# Nanobody mutations against a Streptomyces YwqK family antitoxin

The target was a YwqK family antitoxin from a Streptomyces toxin-antitoxin system, possibly just one domain of the protein. Its site lay mostly on beta strands, with some loop and helix, and mixed hydrophobic side chains with polar and charged ones.

Target sequence: MRVNQKDIHTDEDLIAHYEEDEPFTGEVVSHDKEGRMIRLATYVSGILSGPQLQWYPDGTKRSEGRAKQGVVVGEWRKWHPNGRLAEQTFYSTTGCEEGFREWDKDGTLVDEGGRAPEADPPDTPDAPIDPAGLH

Starting nanobody (VHH): QVQLQESGGGLVQAGGSLRLSCAASGSTLSILSSGWYRQAPGKQRELLASITSGGRTKYADSVKDRFTISRDNAKNTVYLQINSLKPEDTAVYYCNSGILDFTAGPAEYWGQGTQVTVSS

Folding the sequences together gives this model.
Amino acid sequence: MRVNQKDIHTDEDLIAHYEEDEPFTGEVVSHDKEGRMIRLATYVSGILSGPQLQWYPDGTKRSEGRAKQGVVVGEWRKWHPNGRLAEQTFYSTTGCEEGFREWDKDGTLVDEGGRAPEADPPDTPDAPIDPAGLH
Amino acid sequence: QVQLQESGGGLVQAGGSLRLSCAASGSTLSILSSGWYRQAPGKQRELLASITSGGRTKYADSVKDRFTISRDNAKNTVYLQINSLKPEDTAVYYCNSGILDFTAGPAEYWGQGTQVTVSS
Repeated sequence: MRVNQKDIHTDEDLIAHYEEDEPFTGEVVSHDKEGRMIRLATYVSGILSGPQLQWYPDGTKRSEGRAKQGVVVGEWRKWHPNGRLAEQTFYSTTGCEEGFREWDKDGTLVDEGGRAPEADPPDTPDAPIDPAGLH
Repeated sequence: QVQLQESGGGLVQAGGSLRLSCAASGSTLSILSSGWYRQAPGKQRELLASITSGGRTKYADSVKDRFTISRDNAKNTVYLQINSLKPEDTAVYYCNSGILDFTAGPAEYWGQGTQVTVSS
């Protein structure tokens, strides 16, 4: 189920709800003032869990990663506005940074450290995810 | 709603020091990364220093050895110590933080800036 951020209510225990008092499970989307999709947050039982995404206004990916029970986990990616990969961060199951890689706008690796898996070479990101049925 | 508020700017004589603060308030789960930027009139905004959730820091060559970024996770606050200030350091200083926002998911926030003016 995909709903708009404006329709989500967060209770005093920081649990997200939609229309009824049931905790929300699904996708929550946010838009800029021109109606372009800029954020997608995934919830399970009212808590951030699953895929978390941001886009630049032109639909190019800005960031992508996963949460589990409100905590960042696994691989998180950021892209430059030109669509090239800018950053990888590797989080433990408890949200601790374990490793990273960084690239400049030309796709050159400029820094890395910690326990990162072998990086794929920088590549053109997937085409911007078409926001399904938005607006 | 998460808000970032810079403080600690002001007028200082050349050779002086200031400590800038960037406090996050609102529905914050965790600050994942932060950076300090500055912008002088007629110039592009430049990154000065960054810090990750793991404490990893980076500095621009122009401020290396004079500026120190740090964070206090208990206070959701990021600091920039700016030492040996020069007139060319005069600018508006901004913080930017990537935050897992409990109510909205991953987002980046900017503060409104704090003015630093260095007199000769």

All structures and outcomes here were computed, and none was tested experimentally. Residues are numbered sequentially along each chain, without an antibody numbering scheme.

At the start, the nanobody's CDR3 ran from target Gln5 and Tyr43 past Leu48 to Trp76 and Arg62. CDR2 faced target Glu97, Glu102 and Asp111, and CDR1 touched target Val72. Each round mutated the working design, the best nanobody up to that point, and was compared with it.

## Round 1: F102Y/G105L

In CDR3, Phe102 rested on target Leu14, and Gly105 grazed target Ala41, Tyr43, Leu48 and Gln52. Predicted binding was much weaker with the pair, and no reliable pose emerged. Leucine may not fit where glycine lay so near the surface, although the tyrosine's effect could not be separated.

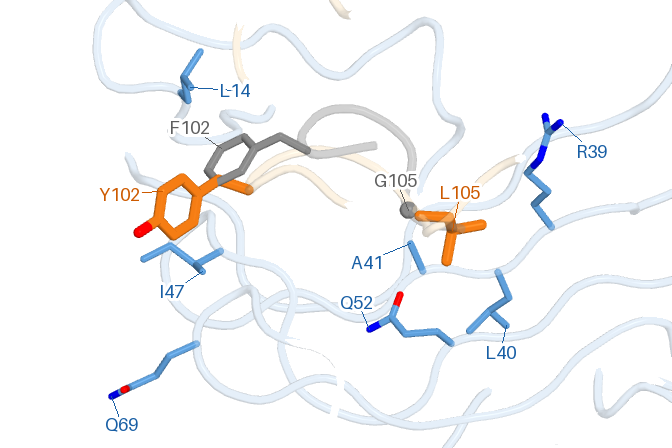
F102Y/G105L near target Leu14, Ala41 and Gln52, with old side chains gray, new ones orange and target residues blue. Each close-up shows one of several predicted models, with close polar atoms joined by dashes; the text counts only contacts that most of the models share.

## Round 2: D101E/G105D

Asp101 only brushed target Leu48, which Gly105 also skimmed. By the model, this variant was far less likely to bind, and it could not be placed with confidence. Aspartate at 105 may have pressed both bulk and charge against a partly hydrophobic surface.

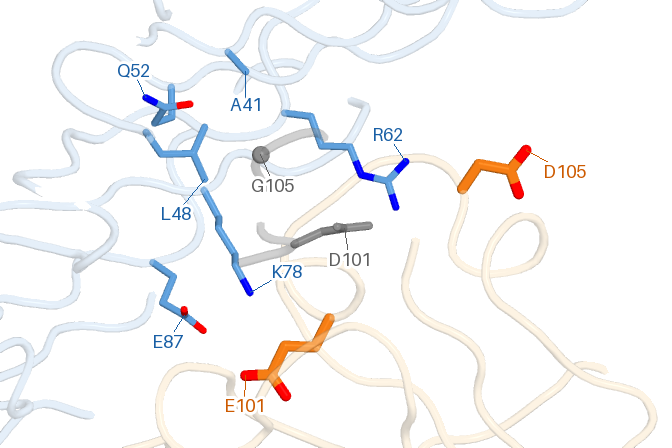
G105D/D101E laid onto the earlier pose, near target Ala41, Leu48 and Gln52.

## Round 3: L29E/A104Y

Leu29 in CDR1 had no lasting contact, while Ala104 lightly touched target Gln5, Arg39, Ala41 and Tyr43. Predicted binding was essentially unchanged, so the starting design stayed. Glu29 found no partner. Tyr104 lay against target Gln5 and hydrogen-bonded to Arg39 through its backbone, suggesting room for a ring but little reward.

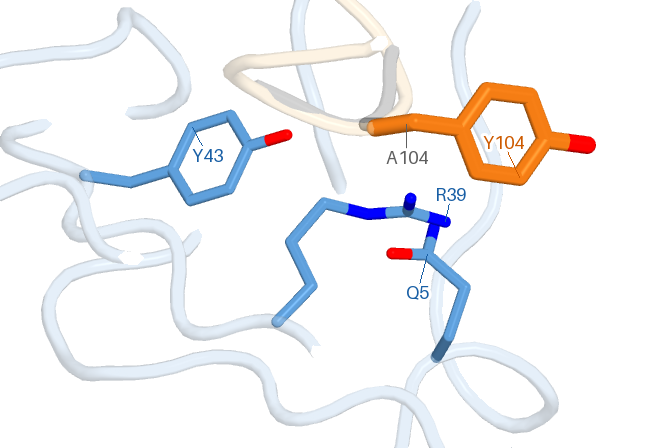
A104Y beside target Gln5, Arg39 and Tyr43.

## Round 4: G98D/E108D

Gly98 in CDR3 made no steady contact, and Glu108 formed a salt bridge with target Arg62. These mutations were predicted to stabilize the complex, and both entered the working design. Asp98 gained a salt bridge with target Lys78, while the shorter Asp108 kept its bridge and also packed against Arg62. Pairing both basic residues with carboxylates probably explained the gain.

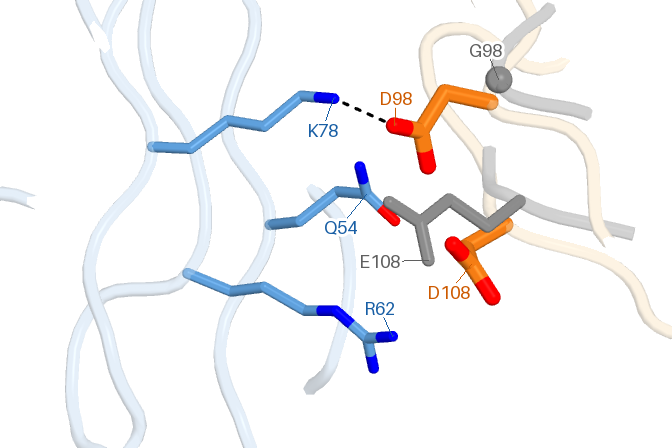
E108D/G98D with target Gln54, Arg62 and Lys78.

## Round 5: D98W/T103W/G105W

Asp98 paired with target Lys78, Thr103 touched target Thr10 and made backbone hydrogen bonds to Gln5 and Tyr43, and Gly105 skimmed the strands. The modelled interface deteriorated sharply, leaving no trustworthy pose. Lost charge pairing and crowding by the tryptophans were both plausible causes.

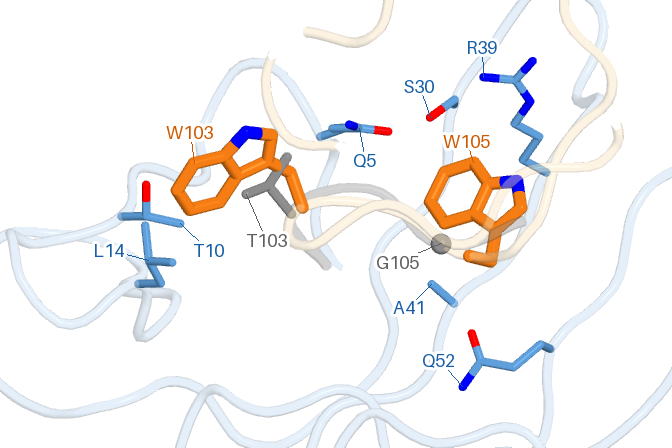
G105W/T103W among target Gln5, Thr10, Arg39, Ala41 and Gln52.

## Round 6: T28I/P106L

Thr28 in CDR1 leaned on target Leu14, and Pro106 in CDR3 on target Arg39, Gln52, Gln54 and Trp76. Predicted binding was stronger, and both mutations were carried forward. Ile28 had no stable contact. Leu106 packed against target Gln54 and Trp76 and added a backbone hydrogen bond to Gln54, while Phe102 gained one to target Tyr43. Replacing proline frees a backbone NH and may have let the loop settle, outweighing a lost salt bridge from Lys58 to target Asp111.

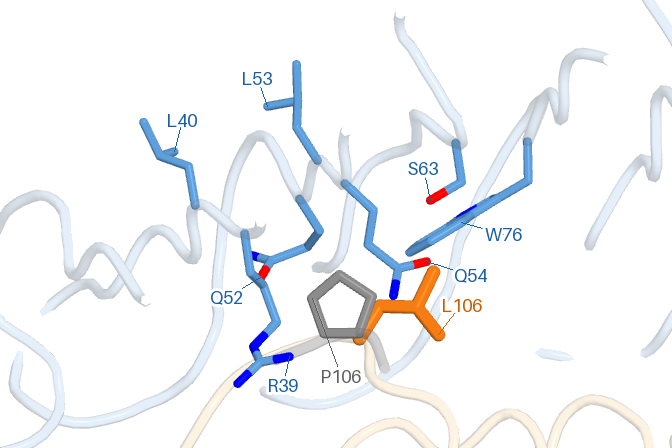
P106L near target Arg39, Gln52, Gln54 and Trp76.

## Round 7: L100G/D108F

Leu100 in CDR3 sat against target Leu48, and Asp108 paired with target Arg62. The substitutions were predicted to destabilize the complex severely, and no dependable pose remained. A hydrophobic contact and a salt bridge were removed together, so either loss could have been responsible.

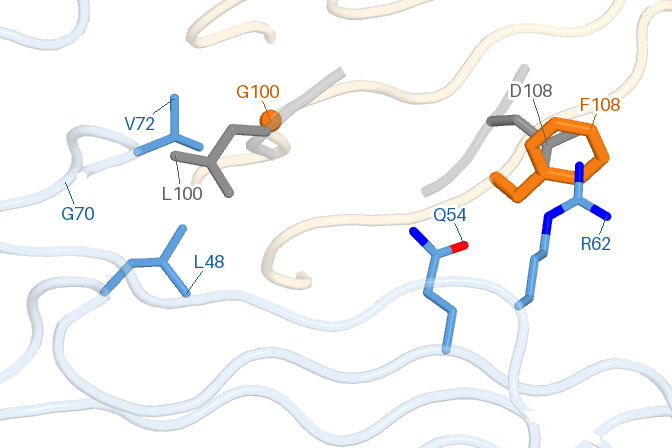
D108F/L100G with target Leu48, Arg62 and Val72.

## Round 8: L32G/L106Y

Leu32 in CDR1 covered target Val72, while Leu106 lay on target Gln54 and Trp76. By the model, binding was about as likely as before, and neither mutation was kept. Gly32 lost its contact, but Tyr106 packed on target Ser63 and Trp76, and Leu100 reached target Val71. Gains and losses may have cancelled.

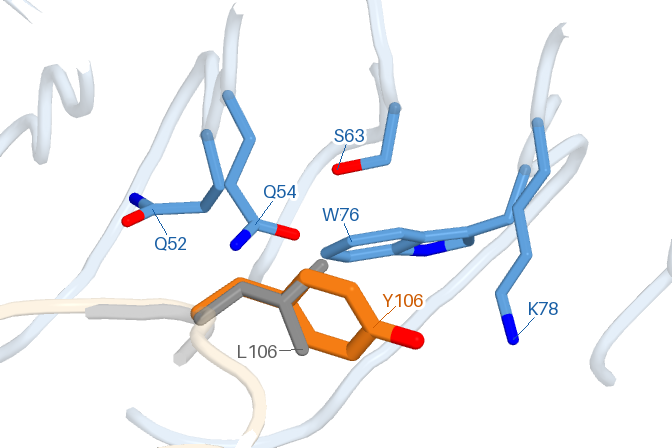
L106Y beside target Gln54, Ser63 and Trp76.

## Round 9: G54R/L100V

The backbone of Gly54 in CDR2 hydrogen-bonded to target Glu97, and Leu100 packed against target Leu48. Predicted binding became much weaker. Arg54 lay against Glu97 without a salt bridge or the former hydrogen bond. Val100 only grazed target Leu48, Gly70 and Val72, so it was probably too short for this hydrophobic patch.

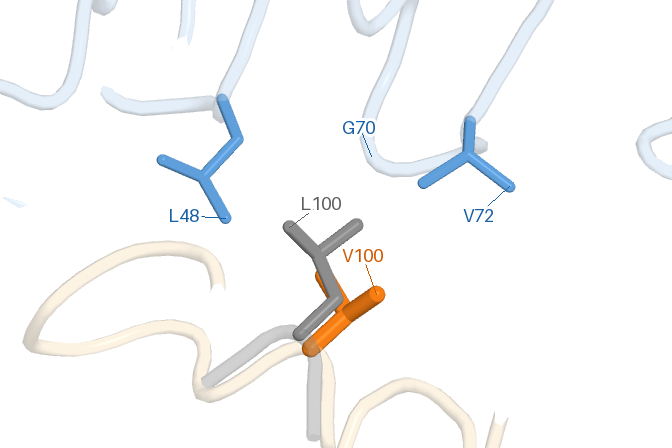
L100V facing target Leu48, Gly70 and Val72.

## Round 10: S33T/F102W/A104L

Ser33 brushed target Lys78, Phe102 rested on target Thr10 and Leu14, and Ala104 touched target Gln5, with backbone hydrogen bonds to Arg39 and Tyr43. The modelled interface held roughly level, and the working design stood. Thr33 remained marginal, and Trp102 kept the Leu14 contact and a backbone bond to Tyr43. Leu104 still met Gln5 but lost its backbone bonds. Extra bulk apparently offered no net benefit.

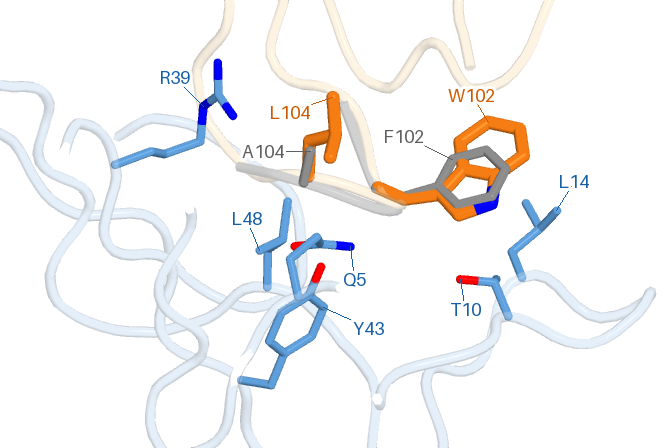
F102W/A104L near target Gln5, Thr10, Leu14 and Tyr43.

## Round 11: K58N/L106W

Lys58 in CDR2 formed a salt bridge with target Glu102, and Leu106 contacted target Gln54 and Trp76. The variant was less likely to bind, by the model. Asn58 scarcely reached Glu102. Trp106 spread across target Ser63, Glu64, Trp76 and Lys78, trading its backbone bond to Gln54 for one to Arg39. The broader packing seemingly could not repay the lost charge pair.

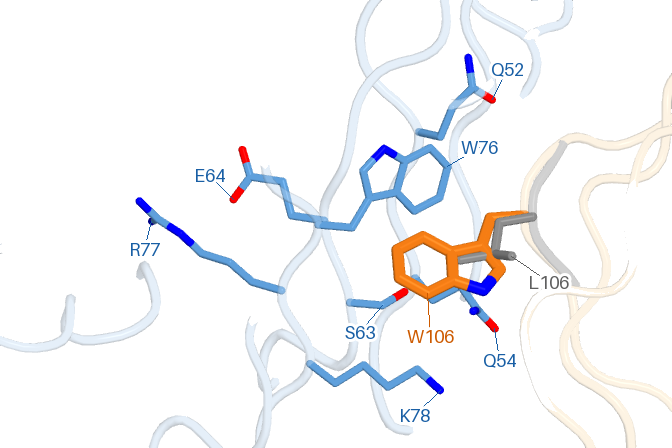
L106W among target Ser63, Glu64, Trp76 and Lys78.

## Round 12: L29F/L100N

Leu29 now lay on target Leu48 and Gly70, and Leu100 shared Leu48. The modelled interface deteriorated badly. The pose shifted, Phe29 lost steady contact, and Asn100 merely brushed target Val72. Phe102 also came away from target Thr10, Leu14 and Tyr43. Disturbing both leucines may have removed the anchor that positioned CDR3.

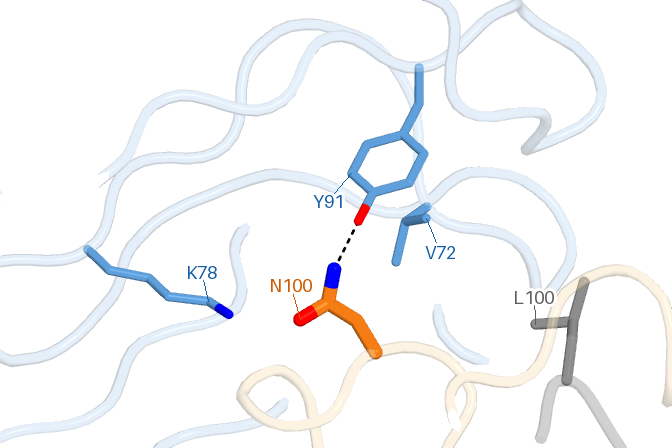
L100N with target Val72, Lys78 and Tyr91, the old binder laid onto the new pose.

## Round 13: S33G/T103Y

Ser33 was at the edge of contact with target Lys78, and Thr103 made backbone hydrogen bonds to target Gln5 and Tyr43. Predicted binding weakened. Gly33 made no steady contact. Tyr103 packed on Gln5 and hydrogen-bonded to the backbone of target Ile8, but its backbone bond to Gln5 disappeared, as did Ala104's to Tyr43. The ring may have nudged the loop out of alignment.

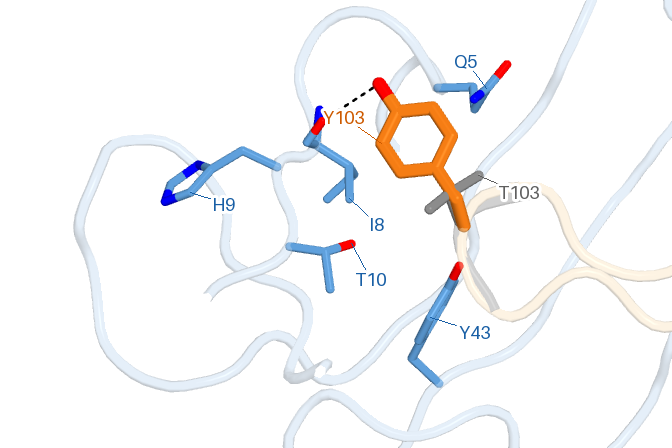
T103Y beside target Gln5, Ile8 and Tyr43.

## Round 14: L29Y/S53F

Leu29 packed against target Leu48 and Gly70, while Ser53 in CDR2 grazed target Tyr91 and Glu97. This pair was predicted to destabilize the complex. Tyr29 kept both contacts and Phe53 reached target Val72, but Thr52 lost its hydrogen bond to Glu97. The phenylalanine may have displaced its neighbor.

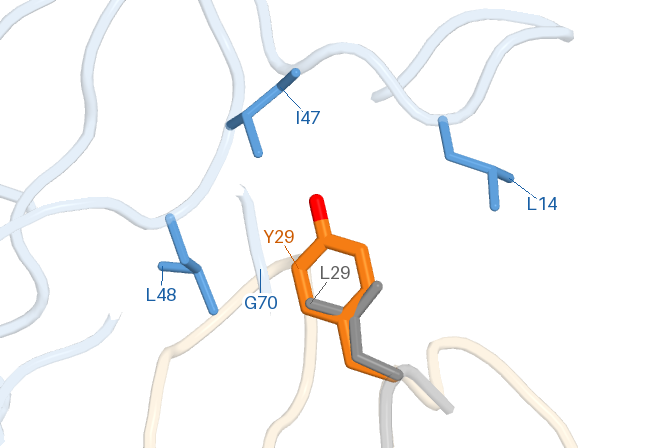
L29Y near target Leu14, Leu48 and Gly70.

## Round 15: L100K/L106E

Leu100 rested on target Leu48, and Leu106 on target Gln54 and Trp76. The model made binding far less likely and gave no convincing pose. Lysine would put a charge into the hydrophobic patch around Leu48, a likely liability, though this round could not separate it from the glutamate.

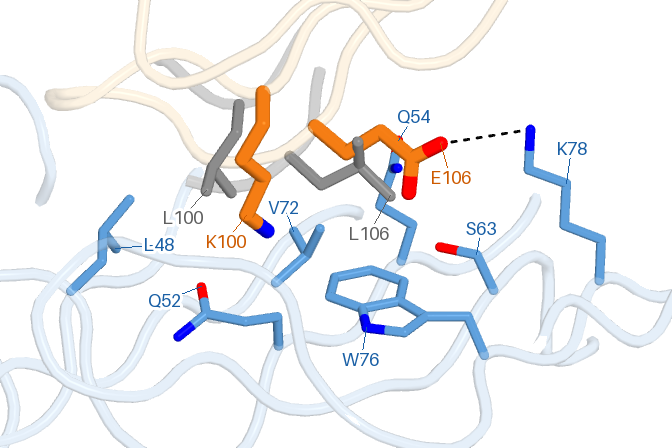
L106E/L100K with target Leu48, Gln54, Val72 and Trp76.

## Round 16: F102A/T103R

Phe102 packed on target Thr10 and Leu14, and Thr103 bonded through its backbone to target Gln5 and Tyr43. Predicted binding hardly moved, and the pair was not adopted. Ala102 retained the Leu14 contact and a backbone bond to Tyr43, suggesting that the ring was dispensable. Arg103 kept the Gln5 bond and engaged Thr10. Residues 103 and 104 lost their bonds to Tyr43, perhaps offset by Lys58 regaining target Asp111.

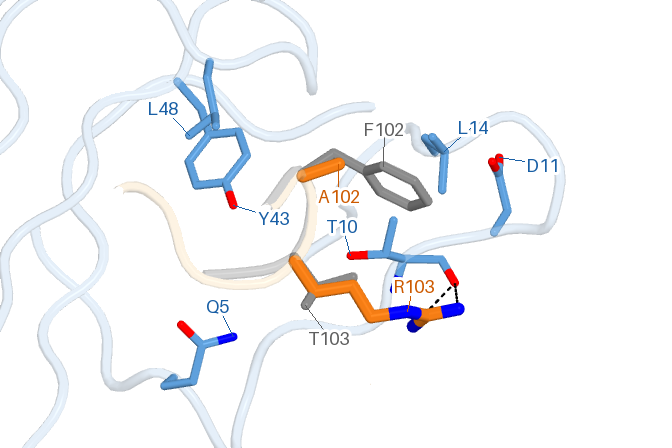
F102A/T103R near target Gln5, Thr10, Leu14 and Tyr43.

## Round 17: R56G/F102A

Arg56 in CDR2 formed salt bridges with target Glu87, Glu97 and Glu102 and lay on target Phe100. The nanobody's Phe102 touched target Thr10 and Leu14. Weaker binding was predicted for the variant. Gly56 had no steady contact, while Ala102 behaved as in round 16, making the loss of arginine from the acidic patch the likelier cause.

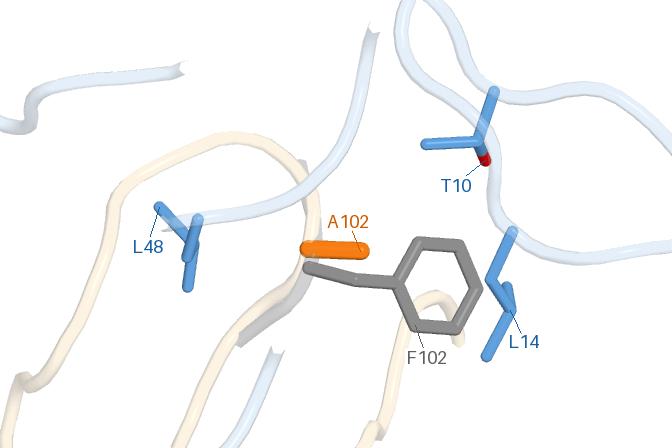
F102A with target Thr10, Leu14 and Leu48.

## Round 18: S34T/F102A/L106E

Ser34 in CDR1 had no steady contact, Phe102 lay on target Thr10 and Leu14, and Leu106 packed against target Gln54 and Trp76. The modelled interface improved, and all three mutations were kept. Thr34 stayed off the target, and Ala102 preserved its contacts with target Leu14 and Tyr43. Glu106 still packed on Trp76, made backbone hydrogen bonds to target Arg39 and Gln54, and added side-chain bonds to Gln54 and Ser63.

Glutamate plausibly suited this spot by offering both a short nonpolar stem and a polar tip, although no variant isolated it. Its presence here also pointed toward Lys100 as the trouble in round 15.

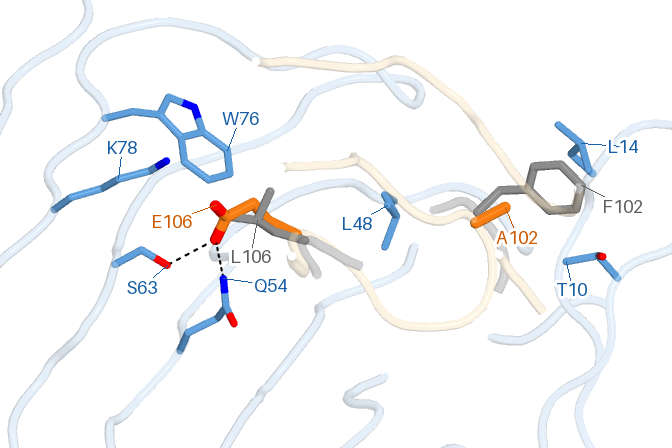
L106E/F102A with target Leu14, Gln54, Ser63 and Trp76.

## The final design

The round 18 variant was the best overall, carrying T28I/S34T/G98D/F102A/P106E/E108D relative to the start. Its predicted binding was much stronger than the starting nanobody's, and its interface was modelled with confidence.

Final nanobody: QVQLQESGGGLVQAGGSLRLSCAASGSILSILSTGWYRQAPGKQRELLASITSGGRTKYADSVKDRFTISRDNAKNTVYLQINSLKPEDTAVYYCNSDILDATAGEADYWGQGTQVTVSS

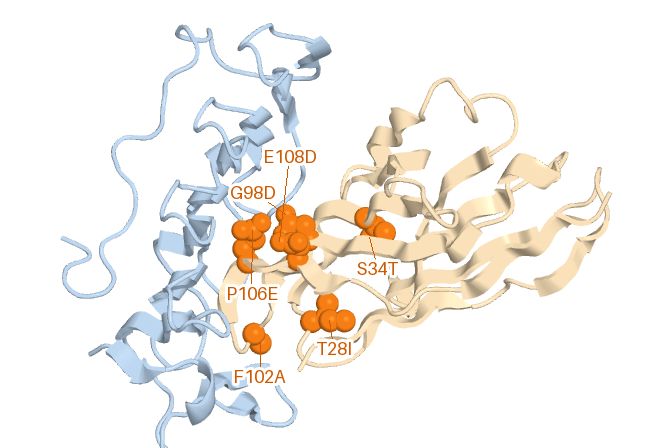
The final complex, with the target pale blue, the nanobody pale orange and side chains that differ from the start as orange spheres.

## What the target wants from a binder

The predictions favored a hydrophobic center flanked by matched charges. Nanobody Leu100 covered target Leu48, Val71 and Val72, with Leu29 and Leu32 alongside. In CDR2, Arg56 and Lys58 met the acidic patch of target Glu97, Glu102 and Asp111, while Thr52 and Gly54 hydrogen-bonded to Glu97. In CDR3, Asp98 and Asp108 paired with target Lys78 and Arg62.

Residues 102 to 104 held target Tyr43 and Gln5 largely through backbone bonds, so Ala, Thr and Ala sufficed, and larger side chains brought no evident gain. Position 106 did best with glutamate, which could pack on target Trp76 while hydrogen-bonding to Gln54 and Ser63.

The predictions argued most consistently against replacing Gly105 or making position 100 smaller, polar or charged. They also disfavored removing the charges at 56, 58, 98 and 108, or adding bulk at 53 and 54. Because every mutation came with at least one other, these preferences remain inferences about individual positions.